An arginine on a loop of the target, a carrier domain-containing protein from the Terrabacteria group, meets two glutamates and two aromatic residues of the starting antibody Fv. More arginines lie along that loop, and a helical surface sits beside it. Nothing here is measured: every structure and effect is predicted.

Target sequence: MTMLGAITKLVREYVDVDDDQLTRDTDPVRDLHLNSYDLMSIIGRLESDLGIEIGERDVRRLVTLGDLDDYIRSKLAA

Starting design: VH: EVQLVESGAEVKKPGSSVKVSCKASGGPSSNYEYTWVRQAPGQGLEWVGGFIPFKGTANYAQKFQGRVTITADESTSTAYMELTSLTSEDTAVYYCAREPYFGPPDDSPWGQGTLVTVSS VL: DIQLTQSPSSLSASVGDRVTITCQASQDVNIRLNWYQQKPGKAPNLLIYDASRLQTGVPSRFRGSGSGTDFTFTISSLQPEDIATYYCQQDKSSPDTFGQGTRLEIK

The two are predicted to dock like this:
């Protein structure tokens, strides 16, 4: 499963959408209406699942699922 | 479309306190961070602090630690900044601003500013 | 605290000129550097966030670039309505801080 695939799987636990409706360009706040509590939960689960620390201020301005995917992949490459 | 409306100008004596309100249109939301920025006459912008309602946490610039309290009431969509032990150095326009906690700052309005004048 | 130093502190330029303002951070802020425009008597207005991303509704003549400690703000063709003071601001690390401002005038 790709990193984006892992992200979209988690997102679908919080919003009822099909996989093909979730793309790199999807904005979880504006397009999916996820609240901050749900987004914090998703971020926390990614941290736990991947064993990484995700910077809160770094991730706050990431606009799309693709931006989040890119950020996480950069953290894992280090 | 969201507007922030601040309370009216205040004239205060040294040693007193001021509480400025900032009401957002469009109803309550815990998805935002509220910030306060001030500007003394003829001077630049200075960050005072911020408050994140859903986390219940505030952060303040060091020079205001112990004198400032920033809060928000989600039921009325209103943020507040209280500054105590005022001196003439606190004379400034106080702006509130709001931005989404997550995502781009597309809906990040600023209030019109509240002039606080501290004089004897 | 992270200090931001803008250059120049003021400048005058003609309509149509390219205007460049720089901002240097005392510590690495990655891309968490924003640019604001403030006209006299008005609240600041966000133009650029995260170093290079244009805020909705902001004309494309405004551009930002940089990462780390060195950032540049450019107006590709200065317009009369661009008379303002411009500030950089970082929100990488609390407390947020602003540069001292750059006052832009039209010749």
């Amino acid at each position: 499963m790709t990193m984006l695939g892992a992200i979209t799987k988690l997102v679908r636990e919080y919003v009822d959408v099909d996989d093909d409706q979730l793309t790199r360009d999807t904005d979880p706040v504006r397009d999916l209406h996820l609240n901050s509590y749900d987004l914090m939960s998703i971020i926390g689960r990614l941290e736990s699942d991947l064993g990484i620390e995700i910077g809160e201020r770094d991730v706050r301005r990431l606009v799309t699922l693709g931006d989040l995917d890119d950020y996480i992949r950069s953290k894992l490459a280090a | 479309e969201v507007q922030l409306v601040e309370s009216g100008a205040e004239v205060k004596k040294p040693g007193s306190s001021v509480k400025v309100s900032c009401k957002a249109s469009g109803g309550p939301s815990s998805n935002y961070e509220y910030t306060w920025v001030r500007q003394a006459p003829g001077q630049g912008l200075e960050w005072v602090g911020g408050f994140i309602p859903f986390k219940g946490t505030a952060n303040y610039a060091q020079k205001f630690q112990g004198r400032v309290t920033i809060t928000a009431d989600e039921s009325t969509s209103t943020a507040y900044m209280e500054l105590t032990s005022l001196t003439s150095e606190d004379t400034a326009v106080y702006y509130c601003a709001r931005e989404p906690y997550f995502g781009p700052p597309d809906d990040s309005p600023w209030g019109q500013g509240t002039l606080v004048t501290v004089s004897s | 605290d992270i200090q931001l130093t803008q250059s120049p502190s003021s400048l005058s330029a003609s309509v149509g000129d390219r205007v460049t303002i720089t901002c240097q951070a005392s510590q690495d802020v990655n891309i968490r550097l924003n640019w604001y425009q403030q006209k006299p008597g008005k609240a600041p207005n966000l133009l650029i966030y995260d170093a290079s991303r244009l805020q909705t509704g902001v004309p494309s003549r405004f551009r930002g670039s940089g990462s780390g400690t060195d950032f540049t703000f450019t107006i590709s063709s200065l317009q009369p309505e661009d008379i303002a003071t411009y500030y950089c601001q970082q929100d990488k690390s609390s407390p947020d801080t602003f540069g001292q401002g750059t006052r832009l005038e039209i010749k």

Binder residues carry H: (heavy chain) or L: (light chain), and target residues have no prefix. Numbering runs sequentially along each chain and follows no antibody scheme. That central arginine is Arg60, and the starting Fv is our first working design.

## Candidate 1

At first pass, H:D106R + L:Y49D + L:D50Q seems neutral for predicted binding and is set aside. The salt bridge to Arg61 moves from L:Asp50 to L:Asp49, perhaps an even trade. H:Arg106 replaces a bridge to Arg30 with a close like charge, at no apparent net cost.

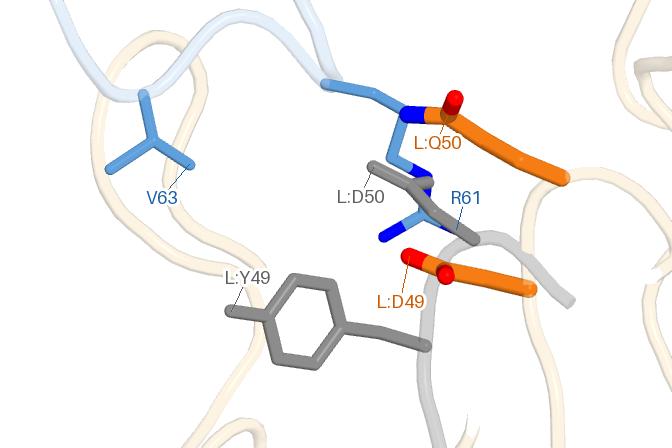
L:Y49D + L:D50Q beside Arg61 and Val63, with old side chains gray, new ones orange and target residues blue. Throughout, dashed lines are the polar contacts of just the one model drawn; the discussion ignores those that don't recur across predictions.

## Candidate 2

The modelled interface for H:E33Q + H:K55M + H:F102Y is likely worse than that of the working design. No reliable pose emerges. Removing the charges that pair H:Glu33 with Arg60 and H:Lys55 with Glu56 may contribute, but the three substitutions cannot be separated.

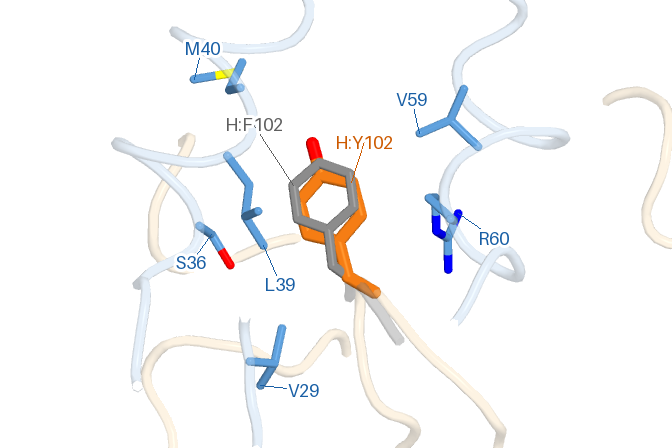
H:F102Y near Ser36, Leu39, Met40 and Arg60.

## Candidate 3

With L:Y49F, predicted affinity holds steady. This framework tyrosine only grazes Arg61 and Val63, so its hydroxyl may matter little. The variant's placement is uncertain, and the tyrosine stays.

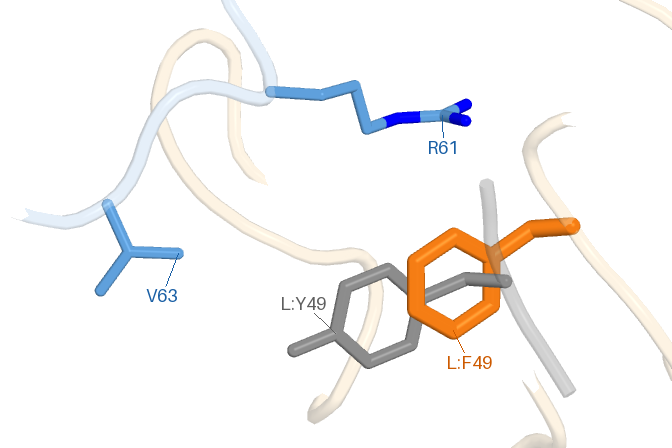
L:Y49F beside Arg61 and Val63.

## Candidate 4

A quick look at H:F102Y + H:P105L + L:D50G suggests unchanged predicted binding. H:Tyr102 keeps the phenylalanine's contacts except Met40, and H:Leu105 still rests against Arg61. L:Gly50 gives up a salt bridge to Arg61, which appears dispensable in this combination. None is kept.

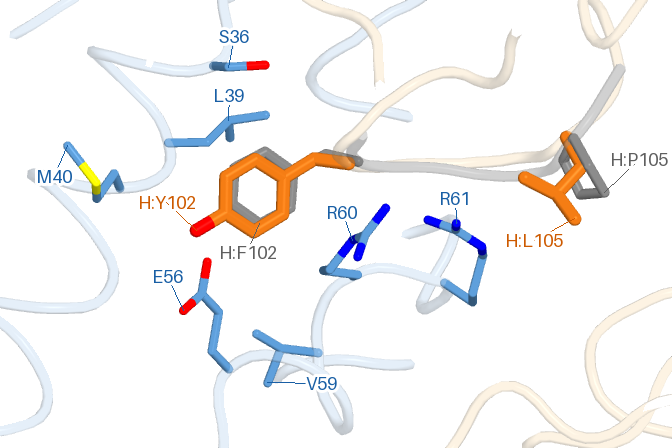
H:F102Y + H:P105L near Leu39, Met40, Arg60 and Arg61.

## Candidate 5

For L:D96F, the computed interface is likely poorer than the working design's. The CDR-L3 aspartate pairs with Arg57, which an uncharged ring cannot do in the same way. That is a plausible cause, though the variant cannot be placed with confidence.

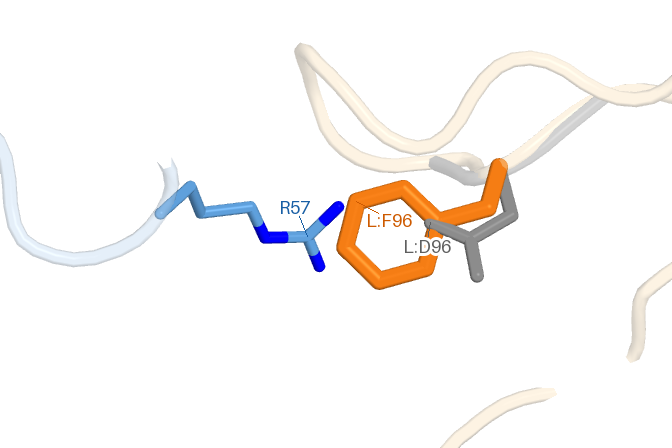
L:D96F beside Arg57, with the variant laid onto the earlier design's pose.

## Candidate 6

H:P104A modifies CDR-H3, and predicted affinity rises. Both proline and alanine lie against Val63, so contacts do not explain the gain. Removing the proline ring may let the backbone settle more comfortably. The alanine joins the working design.

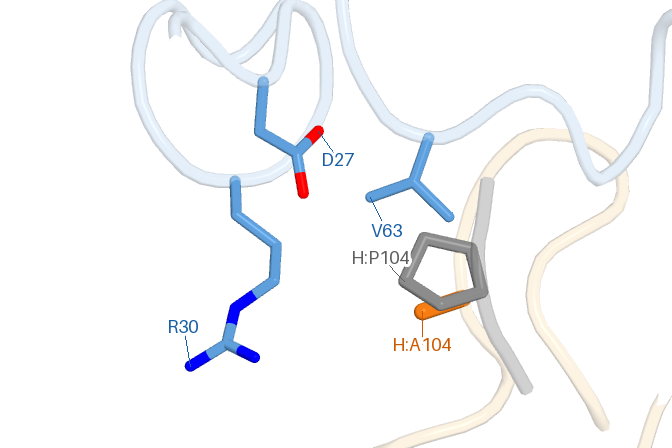
H:P104A near Asp27, Arg30 and Val63.

## Candidate 7

On a quick pass, H:S30D seems binding-neutral in the model. The CDR-H1 serine only brushes Ser36 and Tyr37, and aspartate brushes Tyr37 without finding a charged partner. Serine remains.

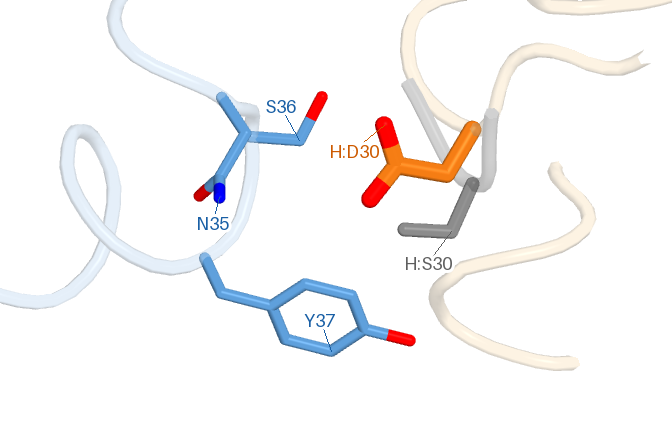
H:S30D near Asn35, Ser36 and Tyr37.

## Candidate 8

The predicted interface for H:Y101F is likely far better than the working design's, and the substitution is kept. Tyrosine hydrogen-bonds to Glu56 and lies against Glu56 and Arg60. Phenylalanine instead settles among Leu39, Met40, Ile43 and Val59, plausibly because a ring without a hydroxyl is easier to bury.

The whole pose shifts. H:Glu33 gains a salt bridge to Arg57 and H:Ile52 meets Glu56 and Arg57, while H:Asn31 and H:Phe54 give up contacts with Ser36.

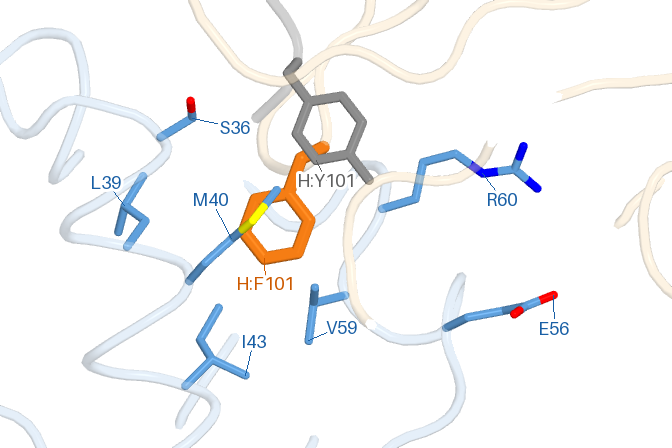
H:Y101F among Leu39, Met40, Ile43, Glu56, Val59 and Arg60.

## Candidate 9

When L:S93E alters CDR-L3, expected affinity holds steady. Neither side chain makes lasting contact with the target, so the added charge presumably goes unused. The working design is unchanged.

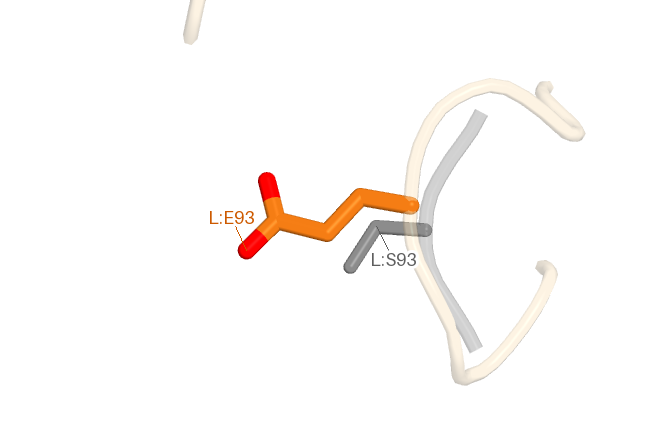
L:S93E, with no target residue close enough to draw.

## Candidate 10

At a glance, H:N31Y seems neutral for predicted binding and is not adopted. Asparagine already touches Tyr37 and Met40. Tyrosine keeps both and exchanges a backbone hydrogen bond to Ser36 for packing, apparently gaining nothing overall.

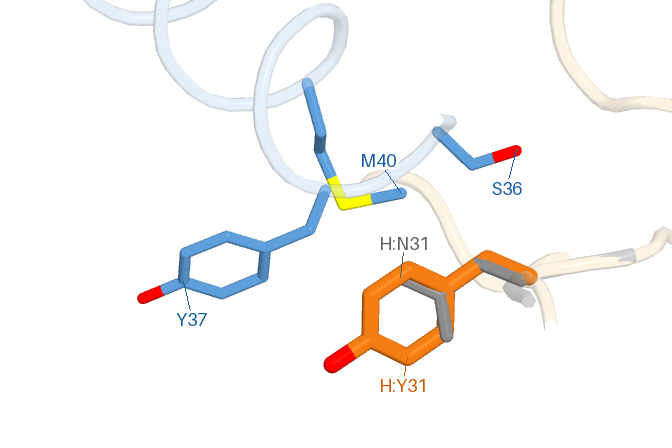
H:N31Y beside Ser36, Tyr37 and Met40.

## Candidate 11

With H:F54V, the modelled interface is likely far worse than the working design's. The CDR-H2 ring covers Met40, Ile43, Ile54 and Glu56, whereas valine sits by Ser36, Tyr37 and Met40. H:Lys55 also loses Glu47 and the Ile54 backbone, suggesting that the ring anchors its neighbours.

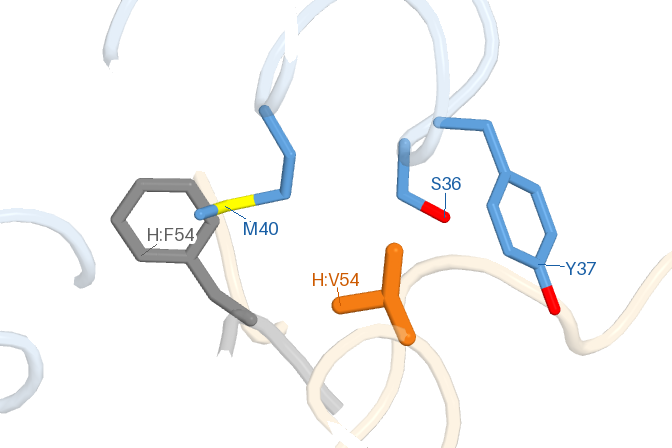
H:F54V near Ser36, Tyr37 and Met40, with the old binder laid onto the new pose.

## Candidate 12

The binder takes H:F102I, and its predicted affinity falls sharply. Phenylalanine nests among Pro28, Leu39, Ile43, Val59, Leu62 and Val63, while the isoleucine variant has no dependable pose. Hydrophobicity alone seems insufficient, since a smaller, branched side chain probably cannot fill the same space.

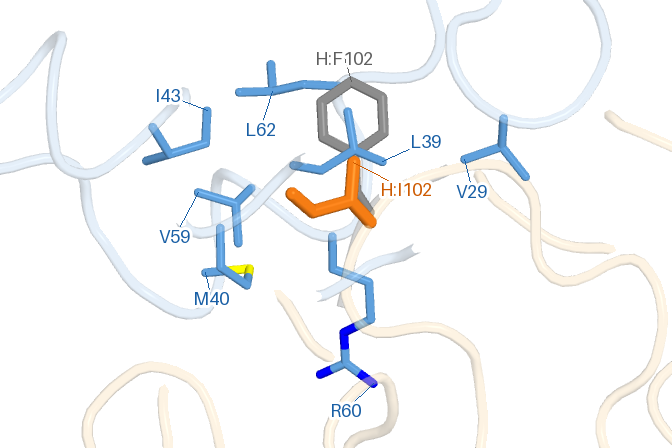
H:F102I among Leu39, Ile43, Val59 and Leu62.

## Candidate 13

A quick pass on H:F54G suggests severe harm to predicted binding. Glycine abandons the ring's patch around Met40 and Ile43 and merely skims Ser36 and Tyr37. H:Lys55 again loses its partners and H:Ile52 loses Arg57, supporting an anchoring role for the phenylalanine.

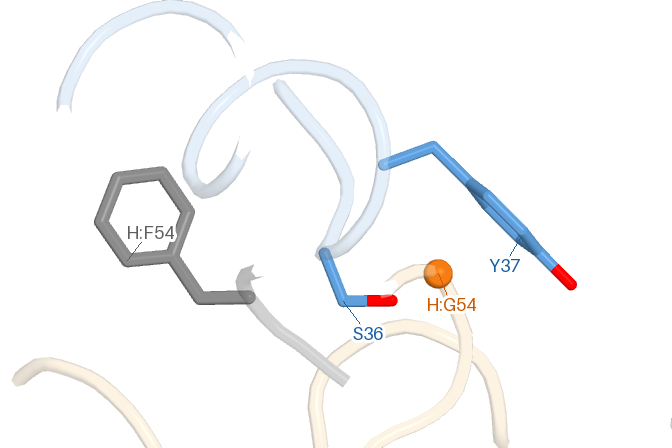
H:F54G near Ser36 and Tyr37, with the old binder laid onto the new pose.

## Candidate 14

The computed interface for H:E99L + H:G103P + H:A104V is likely much worse than the working design's, and no trustworthy pose appears. Leucine cannot reproduce the salt bridges from H:Glu99 to Arg60 and Arg61. Proline lacks an amide hydrogen and may disrupt the backbone bonding of H:Gly103 with Arg61 and Leu62. Valine adds bulk near Val63. Any of these could contribute.

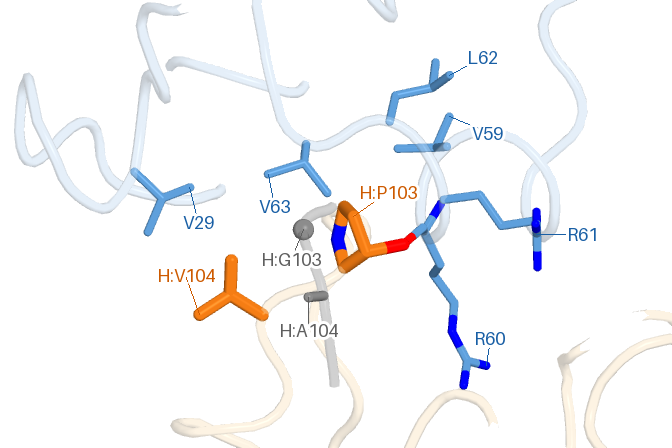
H:G103P + H:A104V beside Arg60, Arg61, Leu62 and Val63.

## Candidate 15

Through H:N31L + H:P100E + L:S93E, predicted affinity rises, and all three enter the working design. H:Leu31 packs against Ser36, Tyr37 and Met40, much as tyrosine does without benefit, and neither glutamate holds a target contact. Meanwhile H:Phe54 gains Val59, and H:Phe101 trades Leu39, Met40 and Ile43 for Arg60. L:S93E is neutral alone, but the contacts do not single out a cause.

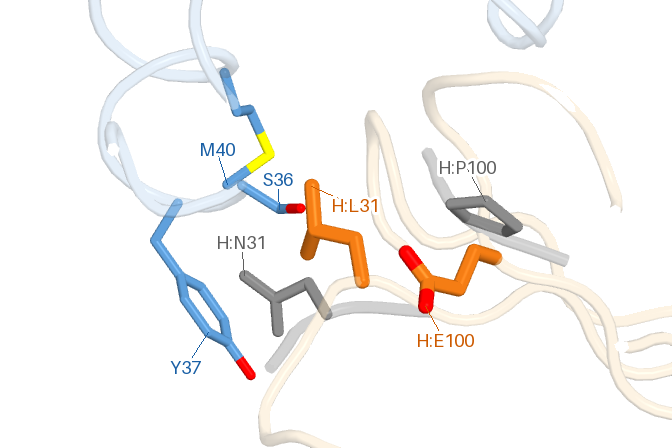
H:N31L + H:P100E, shown with Ser36, Tyr37 and Met40.

## Candidate 16

At first pass, H:P105D seems to hurt predicted binding badly. Proline rests against Arg61, while aspartate makes no stable contact despite its complementary charge. Lost packing is a reasonable explanation, as leucine preserves that contact in the neutral candidate 4.

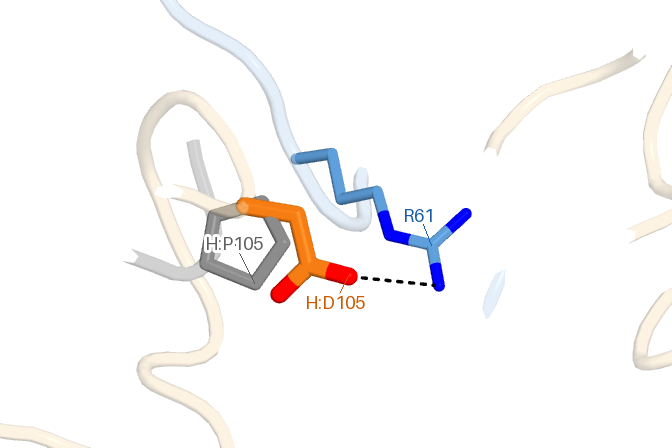
H:P105D beside Arg61.

## Candidate 17

For H:A104F, the predicted interface is likely far poorer than the working design's. Alanine scarcely reaches Val63, whereas phenylalanine presses on both Arg61 and Val63. Yet H:Glu99 loses its bridge to Arg60 and H:Phe101 its backbone bond to Arg61. The extra bulk probably displaces more valuable interactions.

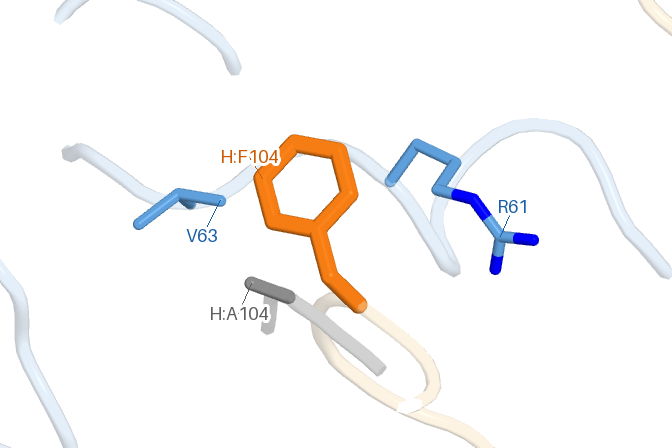
H:A104F beside Arg61 and Val63.

## Candidate 18

With H:S30A + H:F101L + L:D96S, expected affinity drops steeply. The substitutions remove a hydroxyl bonded to Ser36, a ring lying along Arg57, Val59 and Arg60, and a charge paired with Arg57. The pose is unresolved, and no single loss can be blamed, although candidate 5 also argues for keeping L:Asp96.

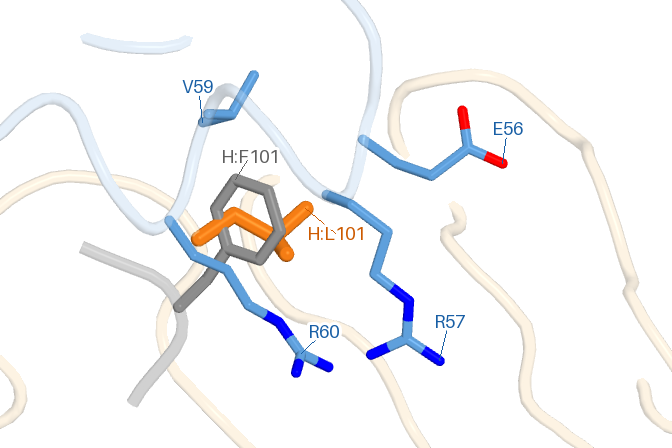
H:F101L near Glu56, Arg57, Val59 and Arg60.

## What the target wants

The best design carries H:N31L + H:P100E + H:Y101F + H:P104A + L:S93E. It is predicted to bind far better than the start, with moderate confidence in the modelled interface.

Final design: VH: EVQLVESGAEVKKPGSSVKVSCKASGGPSSLYEYTWVRQAPGQGLEWVGGFIPFKGTANYAQKFQGRVTITADESTSTAYMELTSLTSEDTAVYYCAREEFFGAPDDSPWGQGTLVTVSS VL: DIQLTQSPSSLSASVGDRVTITCQASQDVNIRLNWYQQKPGKAPNLLIYDASRLQTGVPSRFRGSGSGTDFTFTISSLQPEDIATYYCQQDKESPDTFGQGTRLEIK

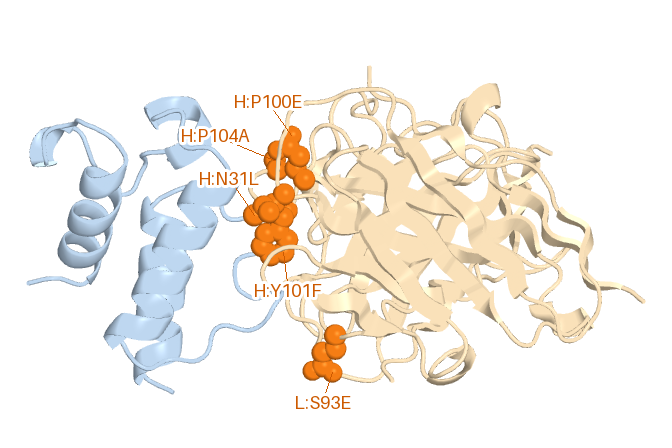
The final complex, with the target pale blue, the binder pale orange and side chains that differ from the start as orange spheres.

The predictions favor aromatic anchors on the hydrophobic surface around Met40 and Ile43, supplied by H:Phe54 and H:Phe102. They prefer phenylalanine to tyrosine at H:101, where the ring finally lies along Arg57, Val59 and Arg60. They also favor well-placed acids around the arginine loop: H:Glu33 and L:Asp96 meet Arg57, and H:Glu99 and L:Asp91 meet Arg60 and Arg61, although only L:Asp96 is tested alone.

Along CDR-H3, the favored arrangement has H:Gly103 bonding to the target backbone, a small alanine at H:104 and a nonpolar side chain at H:105 against Arg61. The predictions discourage shrinking the aromatic anchors, crowding H:104, removing the acid at L:96, or giving up packing for a negative charge merely because an arginine is nearby.